The target is a surface-adhesin E family protein from Achromobacter, possibly a single domain of it: MKGRKTIGAILLLAGSSAFATDWVELGSTERMTISIGVDQATRSGDTVVAFFRTDYSPAMTSSDSPPYDRSQIEIRVNCADLSMRAVETTYFMNERAIGSKPLTKSDEHFVLRSVGYRIERLAC
The binder is a 65-residue helical minibinder, and this was its starting sequence: MFKISKKWSPEFKKDIKKIIKKLEKLGVDVDNMTMLELIEEAEKVDEELAALILFRYLDTGGDEQ

The predicted pose of the binder on its target:
Amino acid sequence: MKGRKTIGAILLLAGSSAFATDWVELGSTERMTISIGVDQATRSGDTVVAFFRTDYSPAMTSSDSPPYDRSQIEIRVNCADLSMRAVETTYFMNERAIGSKPLTKSDEHFVLRSVGYRIERLAC
Amino acid sequence: MFKISKKWSPEFKKDIKKIIKKLEKLGVDVDNMTMLELIEEAEKVDEELAALILFRYLDTGGDEQ
Repeated sequence: MKGRKTIGAILLLAGSSAFATDWVELGSTERMTISIGVDQATRSGDTVVAFFRTDYSPAMTSSDSPPYDRSQIEIRVNCADLSMRAVETTYFMNERAIGSKPLTKSDEHFVLRSVGYRIERLAC
Repeated sequence: MFKISKKWSPEFKKDIKKIIKKLEKLGVDVDNMTMLELIEEAEKVDEELAALILFRYLDTGGDEQ
């Protein structure tokens, strides 16, 4: 009489959804590239988060912070009326967030130009 | 002279003039810069003002120069 040992298989069910933001390049200089992206994982009702991303090569040195090779401006988009507001800039070095600063002077803007229509099509 | 569009809001024009003044005090010649070049130089000296100028410039759709 032999007992059977059953080894349970642990299935790791990874979600099939990609969380990567698709970045669309808008323009560049020799050392700075500007892109836009929408992070669908942060959508909440009519509010969508988008980003204006700036990449630097070589890394930026500013009087206000340690070196960073990327900054991202968080934009909150209201898809009900297509208004948007810049909220905060986050700084990265080698894909790691190293700090953030609120944008204390930003105001709501209605999106009327080609960049605004691209945000609407991507996010709303 | 750096070109400032008559279509831009007074607040945007004011911020651009402020960063130009800061850069010129540091010996940076902004004549003939594009807006993206100005934003890159602004980032070195005033991160918040540079971010606001970028946001407003992209809100215009990038239609100057």

The site is a strand-rich face of the target. Leu26, Met32, Ile34, Phe52, Ile73 and Met84 give it a greasy centre. Around them lie polar and charged residues, among them Arg31, Ser62, Tyr68, Lys101 and Arg113. The binder covers this face mainly with its second and third helices. Both the complexes and the verdicts on binding were computed from predicted structures, not measured.

The first trial paired two swaps on helix 3, glutamate 47 to leucine and alanine 51 to tryptophan. Predicted binding was reduced, so the starting design remained the current lead. In it, Glu47 hydrogen-bonded to the target's Ser62, Ser65 and Tyr68 and formed a salt bridge with Lys101, while Ala51 only grazed Ile73, Thr89 and Leu103. The variant was given no reliable placement, so its new contacts are unknown. Leucine cannot replace glutamate's polar contacts, which may have contributed.

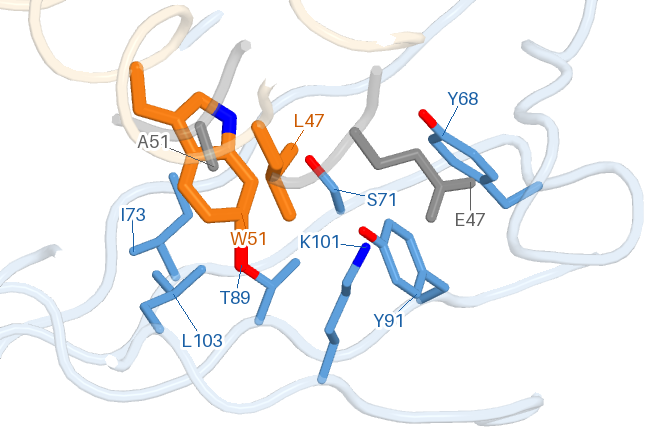
Glutamate 47 to leucine and alanine 51 to tryptophan, with old side chains in gray, new ones in orange and the target's Tyr68, Ser71, Ile73, Thr89, Tyr91, Lys101 and Leu103 in blue. Throughout, dashed lines are the polar contacts of just the one model drawn; the text counts only contacts that most of the models share.

The second trial combined leucine 36 to asparagine, glutamate 43 to valine and aspartate 59 to leucine. It was predicted to be strongly deleterious, and the lead was kept. Leu36, on helix 2, had packed against the target's Gly27, Ser28, Met32 and Ile34. Glu43, on the same helix, had packed on Tyr56 and Met60 and hydrogen-bonded to Tyr68; Asp59 made only slight contact near Arg113. The variant's interface could not be placed with confidence. One plausible factor is asparagine's polarity beside Met32 and Ile34.

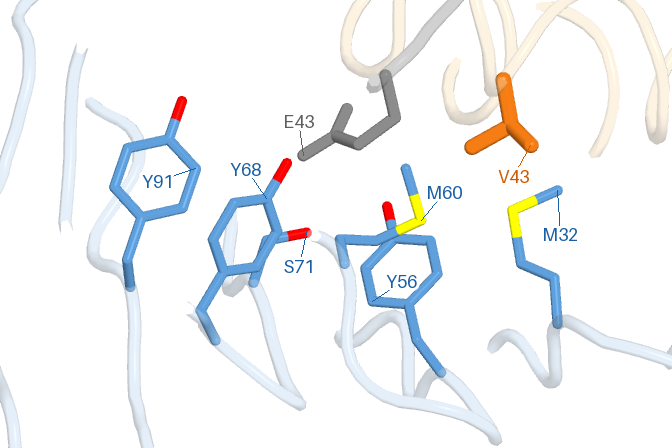
Glutamate 43 to valine, with the target's Met32, Tyr56, Met60, Tyr68, Ser71 and Tyr91.

Next came leucine 36 to lysine, glutamate 43 to glycine and alanine 51 to serine. This set was predicted to impair binding severely, leaving the start in front. Again the model gave no dependable pose. Lysine would put a positive charge where Leu36 had met Met32 and Ile34, a likely penalty, though the three swaps cannot be separated.

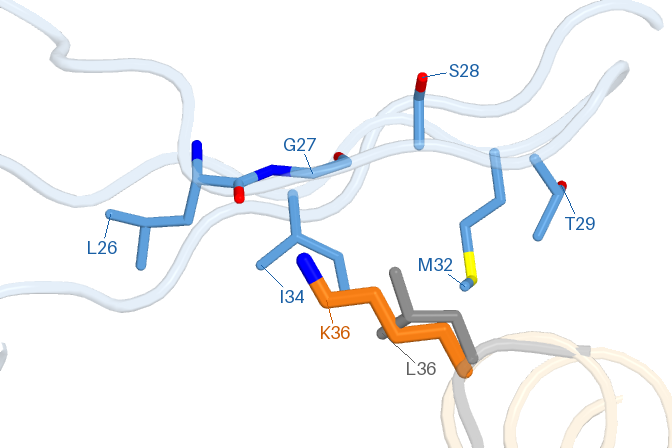
Leucine 36 to lysine, laid onto the earlier design's pose, with the target's Leu26, Gly27, Ser28, Thr29, Met32 and Ile34.

The fourth trial changed glutamate 43 to tryptophan and leucine 52 to histidine. Predicted binding fell sharply, and the current lead did not change. Leu52, on helix 3, had packed on the target's Lys105, and Glu43 had held its place by Tyr56, Met60 and Tyr68. With no trustworthy pose, the damage cannot be assigned to either swap; tryptophan's bulk in glutamate's place is one possible cause.

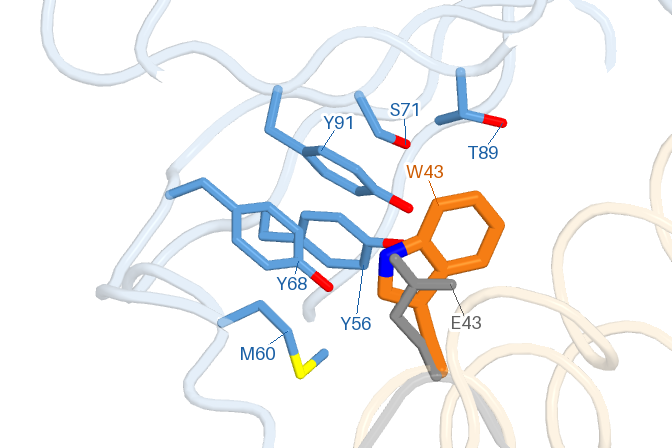
Glutamate 43 to tryptophan, laid onto the earlier design's pose, with the target's Tyr56, Met60, Tyr68, Ser71, Thr89 and Tyr91.

In the fifth trial, leucine 36 became threonine, glutamate 43 arginine and glutamate 48 leucine. Binding was predicted to be reduced, so the start was retained. Glu48, on helix 3, had hydrogen-bonded to the target's Thr104, including its backbone. Leucine's side chain can form no such bond, which may be part of the loss, but the variant was not placed confidently.

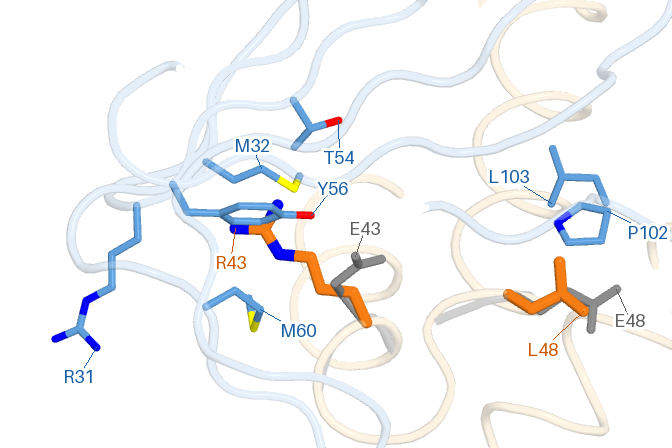
Glutamate 43 to arginine and glutamate 48 to leucine, laid onto the earlier design's pose, with the target's Arg31, Met32, Thr54, Tyr56, Met60, Pro102 and Leu103.

The sixth trial joined glutamate 40 to arginine with aspartate 46 to proline. The pair was predicted to be highly deleterious and was not carried forward. Glu40, on helix 2, had hydrogen-bonded to the target's Thr29 and packed on Arg31 and Met32; Asp46, in a loop, had no steady contact. Arginine would set like charge against Arg31, a probable source of trouble, although no firm pose emerged to confirm it.

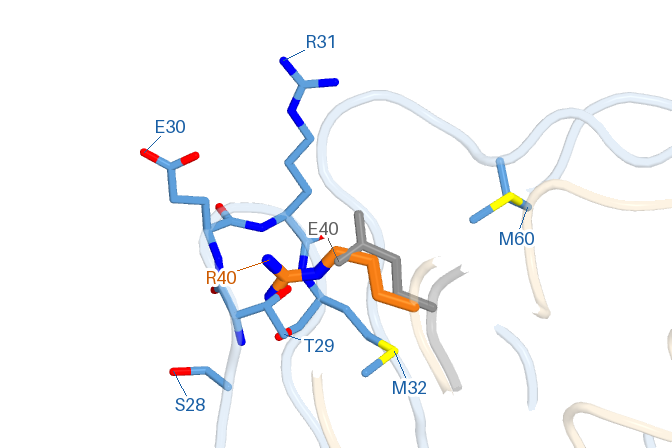
Glutamate 40 to arginine, laid onto the earlier design's pose, with the target's Ser28, Thr29, Glu30, Arg31, Met32 and Met60.

A single swap followed, glutamate 40 to isoleucine. On its own it was predicted to impair binding greatly, and the start stayed the lead. Here the effect belongs to position 40 alone. Isoleucine has neither the charge to suit Arg31 nor a polar group for Thr29, which probably explains the drop, though the new interface was again too uncertain to read.

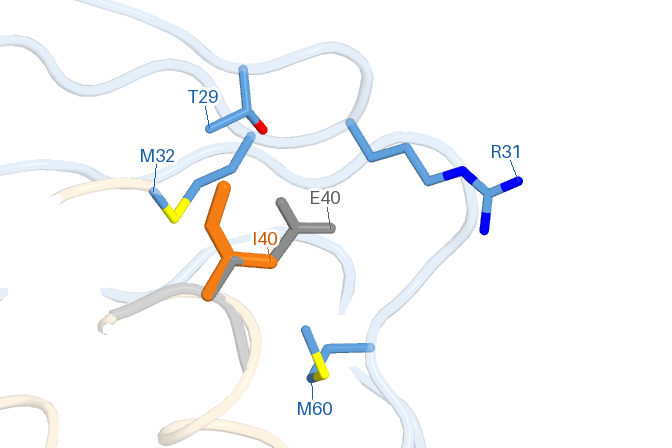
Glutamate 40 to isoleucine, laid onto the earlier design's pose, with the target's Thr29, Arg31, Met32 and Met60.

The eighth trial brought together leucine 26 to alanine, glutamate 47 to methionine and aspartate 63 to leucine. Predicted binding was improved, and this design became the current lead. Residue 26, on helix 1, had no steady target contact before or after. Met47 gave up glutamate's hydrogen bonds and salt bridge but packed on Ser62, Asp64, Ser65, Tyr68, Tyr91 and Lys101. Leu63, in the tail loop, gained contact with the target's Leu26 and Ile34, where a greasy side chain should be at home. Glu40 now formed a salt bridge with Arg31. The gain belongs to the set.

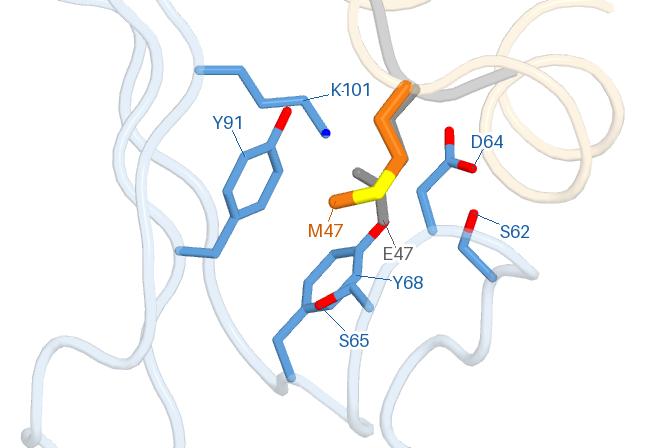
Glutamate 47 to methionine, with the target's Ser62, Asp64, Ser65, Tyr68, Tyr91 and Lys101.

The new leucine was then tested alone, by leucine 63 to alanine. Predicted binding was reduced, and Leu63 was kept. Alanine still touched the target's Leu26 but no longer reached Ile34. Its smaller greasy surface is the likely reason.

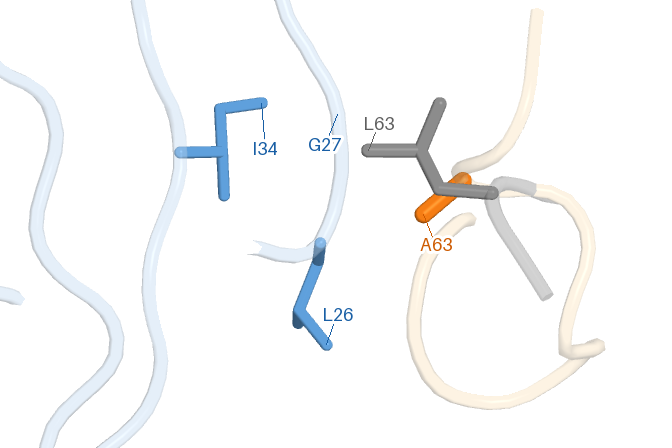
Leucine 63 to alanine, with the target's Leu26, Gly27 and Ile34.

The tenth trial made three swaps: leucine 36 to arginine, alanine 51 to proline and leucine 58 to methionine. It was predicted to impair binding, so the lead held. The whole pose shifted. Arg36 kept Thr29 but lost Met32 and Ile34, while Met58 held Leu26 and Phe52 and added Ile34. Glu40 lost its salt bridge with Arg31. Proline tends to disrupt helices, so Pro51 may have contributed to the shift.

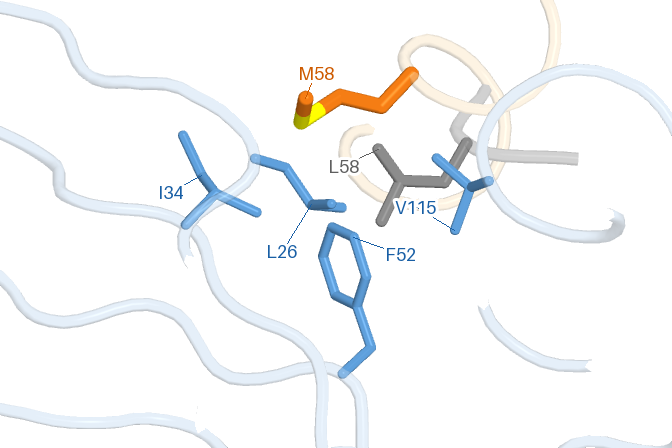
Leucine 58 to methionine, with the target's Leu26, Ile34, Phe52 and Val115.

Then glutamate 48 became glutamine, tyrosine 57 serine and glutamate 64 leucine. Predicted binding was essentially unchanged, and the set was not adopted. Gln48 only brushed Pro102 and Leu103, and residue 57 faced no steady target contact either way. Leu64 gave up Glu64's salt bridge with the target's Arg118. The contacts do not show whether gains and losses cancelled.

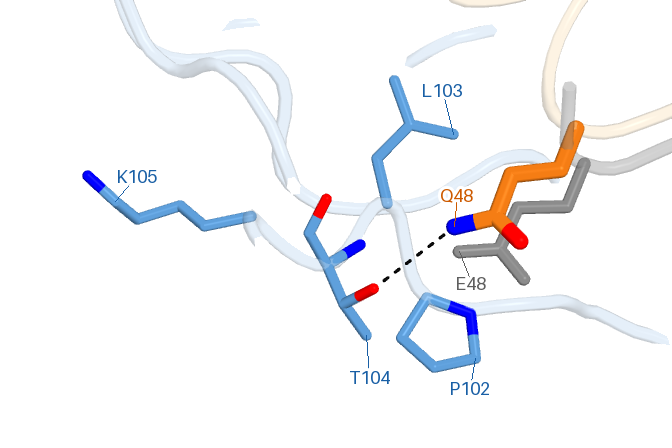
Glutamate 48 to glutamine, with the target's Pro102, Leu103, Thr104 and Lys105.

The twelfth trial put threonine at leucine 36, phenylalanine at glutamate 43 and tryptophan at glutamate 64. The combination was predicted to be strongly deleterious, and the lead survived. Thr36 retained only a light touch on Thr29. Phe43 packed on Met32, Tyr56 and Met60, but its side chain could not replace glutamate's hydrogen bonds to Tyr56 and Tyr68, a plausible cost. Trp64 packed on Ser28, Thr29, Met32 and Ile34, which evidently did not rescue the set.

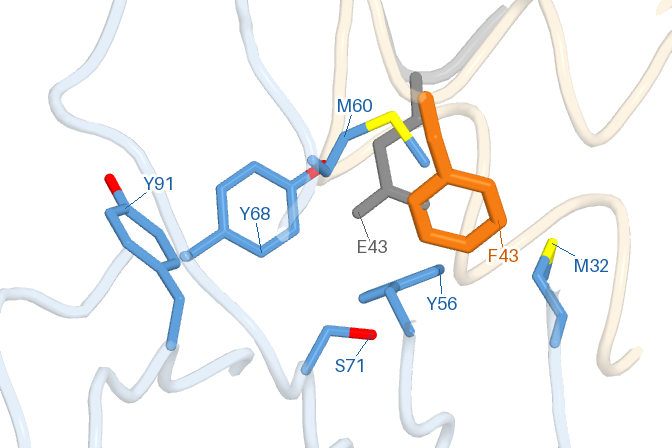
Glutamate 43 to phenylalanine, with the target's Met32, Tyr56, Met60, Tyr68, Ser71 and Tyr91.

Another trial swapped lysine 18 to glutamate, aspartate 46 to tyrosine and leucine 52 to phenylalanine. Predicted binding was much reduced, and nothing was carried forward. Glu18 removed a like-charge approach to the target's Lys105, and Tyr46 found no steady contact. Phe52 kept Lys105 and gained Phe110 but lost Leu103 and Ser106. A backbone hydrogen bond between Lys44 and the target's Ser63 also vanished. These changes do not clearly explain so large a fall.

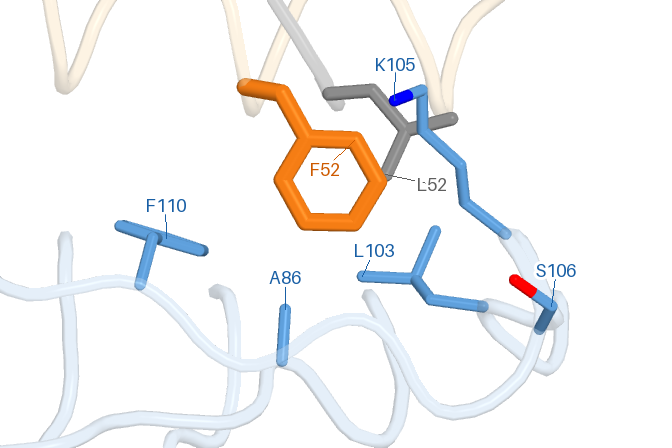
Leucine 52 to phenylalanine, with the target's Ala86, Leu103, Lys105, Ser106 and Phe110.

Valine 45 to glutamate, alanine 51 to phenylalanine and arginine 56 to histidine were tried next. Together they were predicted to harm binding badly, so the lead was unchanged. Val45 had only skimmed Ser62, Ser63 and Asp64; Ala51 had packed on Ile73 and Leu103, and Arg56 on Phe110. The variant's pose was unreliable. Phenylalanine is far larger than alanine and may not have fitted at position 51.

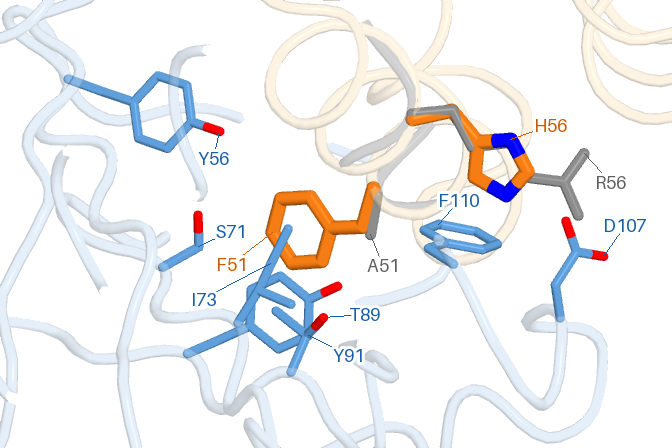
Alanine 51 to phenylalanine and arginine 56 to histidine, laid onto the earlier design's pose, with the target's Tyr56, Ser71, Ile73, Thr89, Tyr91, Asp107 and Phe110.

The fifteenth trial paired leucine 52 to glutamine with threonine 60 to tryptophan. The pair was predicted to be beneficial and became the current lead. Gln52 made lighter contact than leucine, just touching Leu103, Thr104 and Lys105. Trp60, near the end of helix 3, packed on Arg113, where threonine had barely met Ser114. Tryptophan's broad aromatic surface may suit that arginine, but neither swap was tested alone.

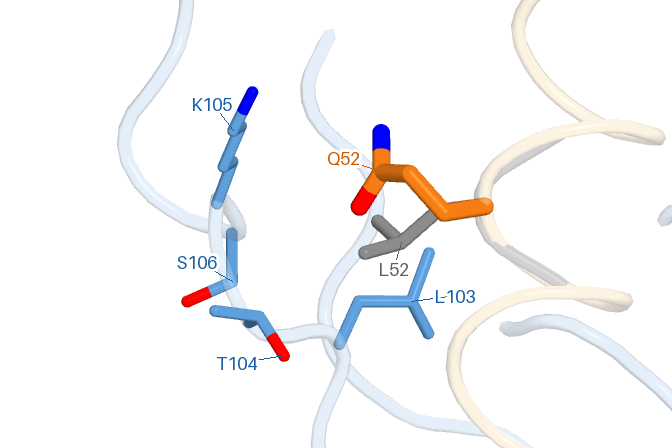
Leucine 52 to glutamine, with the target's Leu103, Thr104, Lys105 and Ser106.

Next, glutamate 40 became serine, glutamate 48 lysine and leucine 63 histidine. Predicted binding dropped steeply, and the lead stayed. Glu40 had packed on Arg31 and Met32, Glu48 on Lys101, and Leu63 on Leu26 and Ile34. No settled pose was found. Lysine 48 would face Lys101 with like charge, a reasonable suspect among the three.

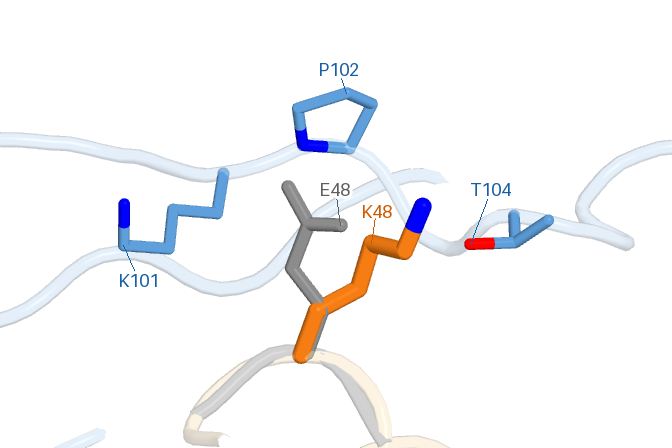
Glutamate 48 to lysine, laid onto the earlier design's pose, with the target's Lys101, Pro102 and Thr104.

The seventeenth trial made one swap, glutamate 48 to glutamine. Alone, it was predicted to improve binding, and it was carried forward. Glutamate had packed on Lys101; glutamine's side chain instead hydrogen-bonded to the backbone of Pro102. Its uncharged, polar amide probably suits that backbone. The same swap had brought no net gain within the earlier set, where this bond was absent.

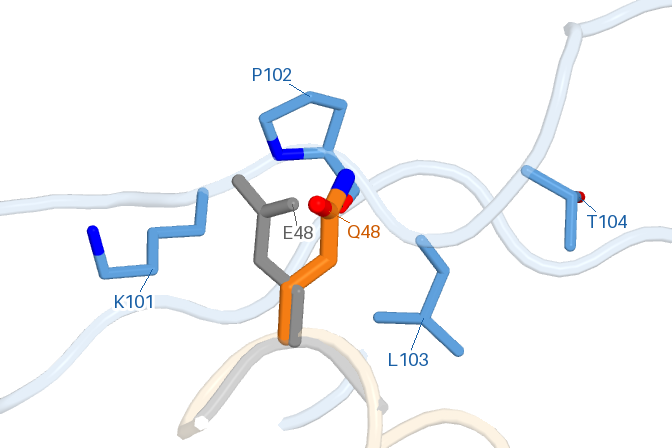
Glutamate 48 to glutamine, with the target's Lys101, Pro102, Leu103 and Thr104.

That design was the best of the run, with a confidently predicted interface and a large predicted improvement over the start: MFKISKKWSPEFKKDIKKIIKKLEKAGVDVDNMTMLELIEEAEKVDMQLAAQILFRYLDWGGLEQ

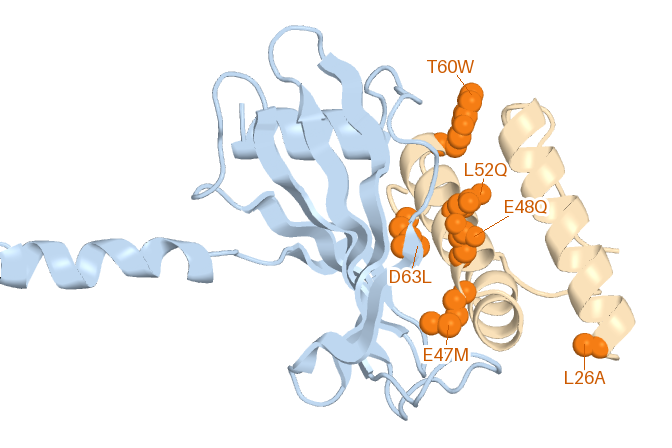
The whole final complex, with the target in pale blue, the binder in pale orange and the side chains that differ from the start as orange spheres.

For this target, the predictions favor a greasy core with a carefully matched polar edge. Leu36, Leu54, Phe55, Leu58 and Leu63 cover the target's hydrophobic centre. Leu63 has the clearest support, since trimming it to alanine alone weakened predicted binding. Polar or charged replacements at 36 appeared only in losing sets, so leucine is the safer choice there, though not proven by itself.

On helix 2, position 40 wants an acid facing Arg31: isoleucine alone was very costly, and arginine and serine failed in company. Glutamate at 43 is also favored, by Tyr56 and Tyr68; every replacement tried there lost, always alongside other swaps. On helix 3, methionine at 47 and tryptophan at 60 belonged to improving sets, so they are promising rather than individually established. Glutamine at 48 improved the later lead alone, whereas leucine and lysine there came only in losing sets.

It seems wise to keep position 51 small, as alanine, since no replacement tried there was in a winning set. Best avoided are positive charge near Arg31 or Lys101 and the loss of greasy contact with Leu26 and Ile34. Extra contact is no guarantee either: the added aromatics at 43, 52 and 64 came in sets predicted to bind far worse.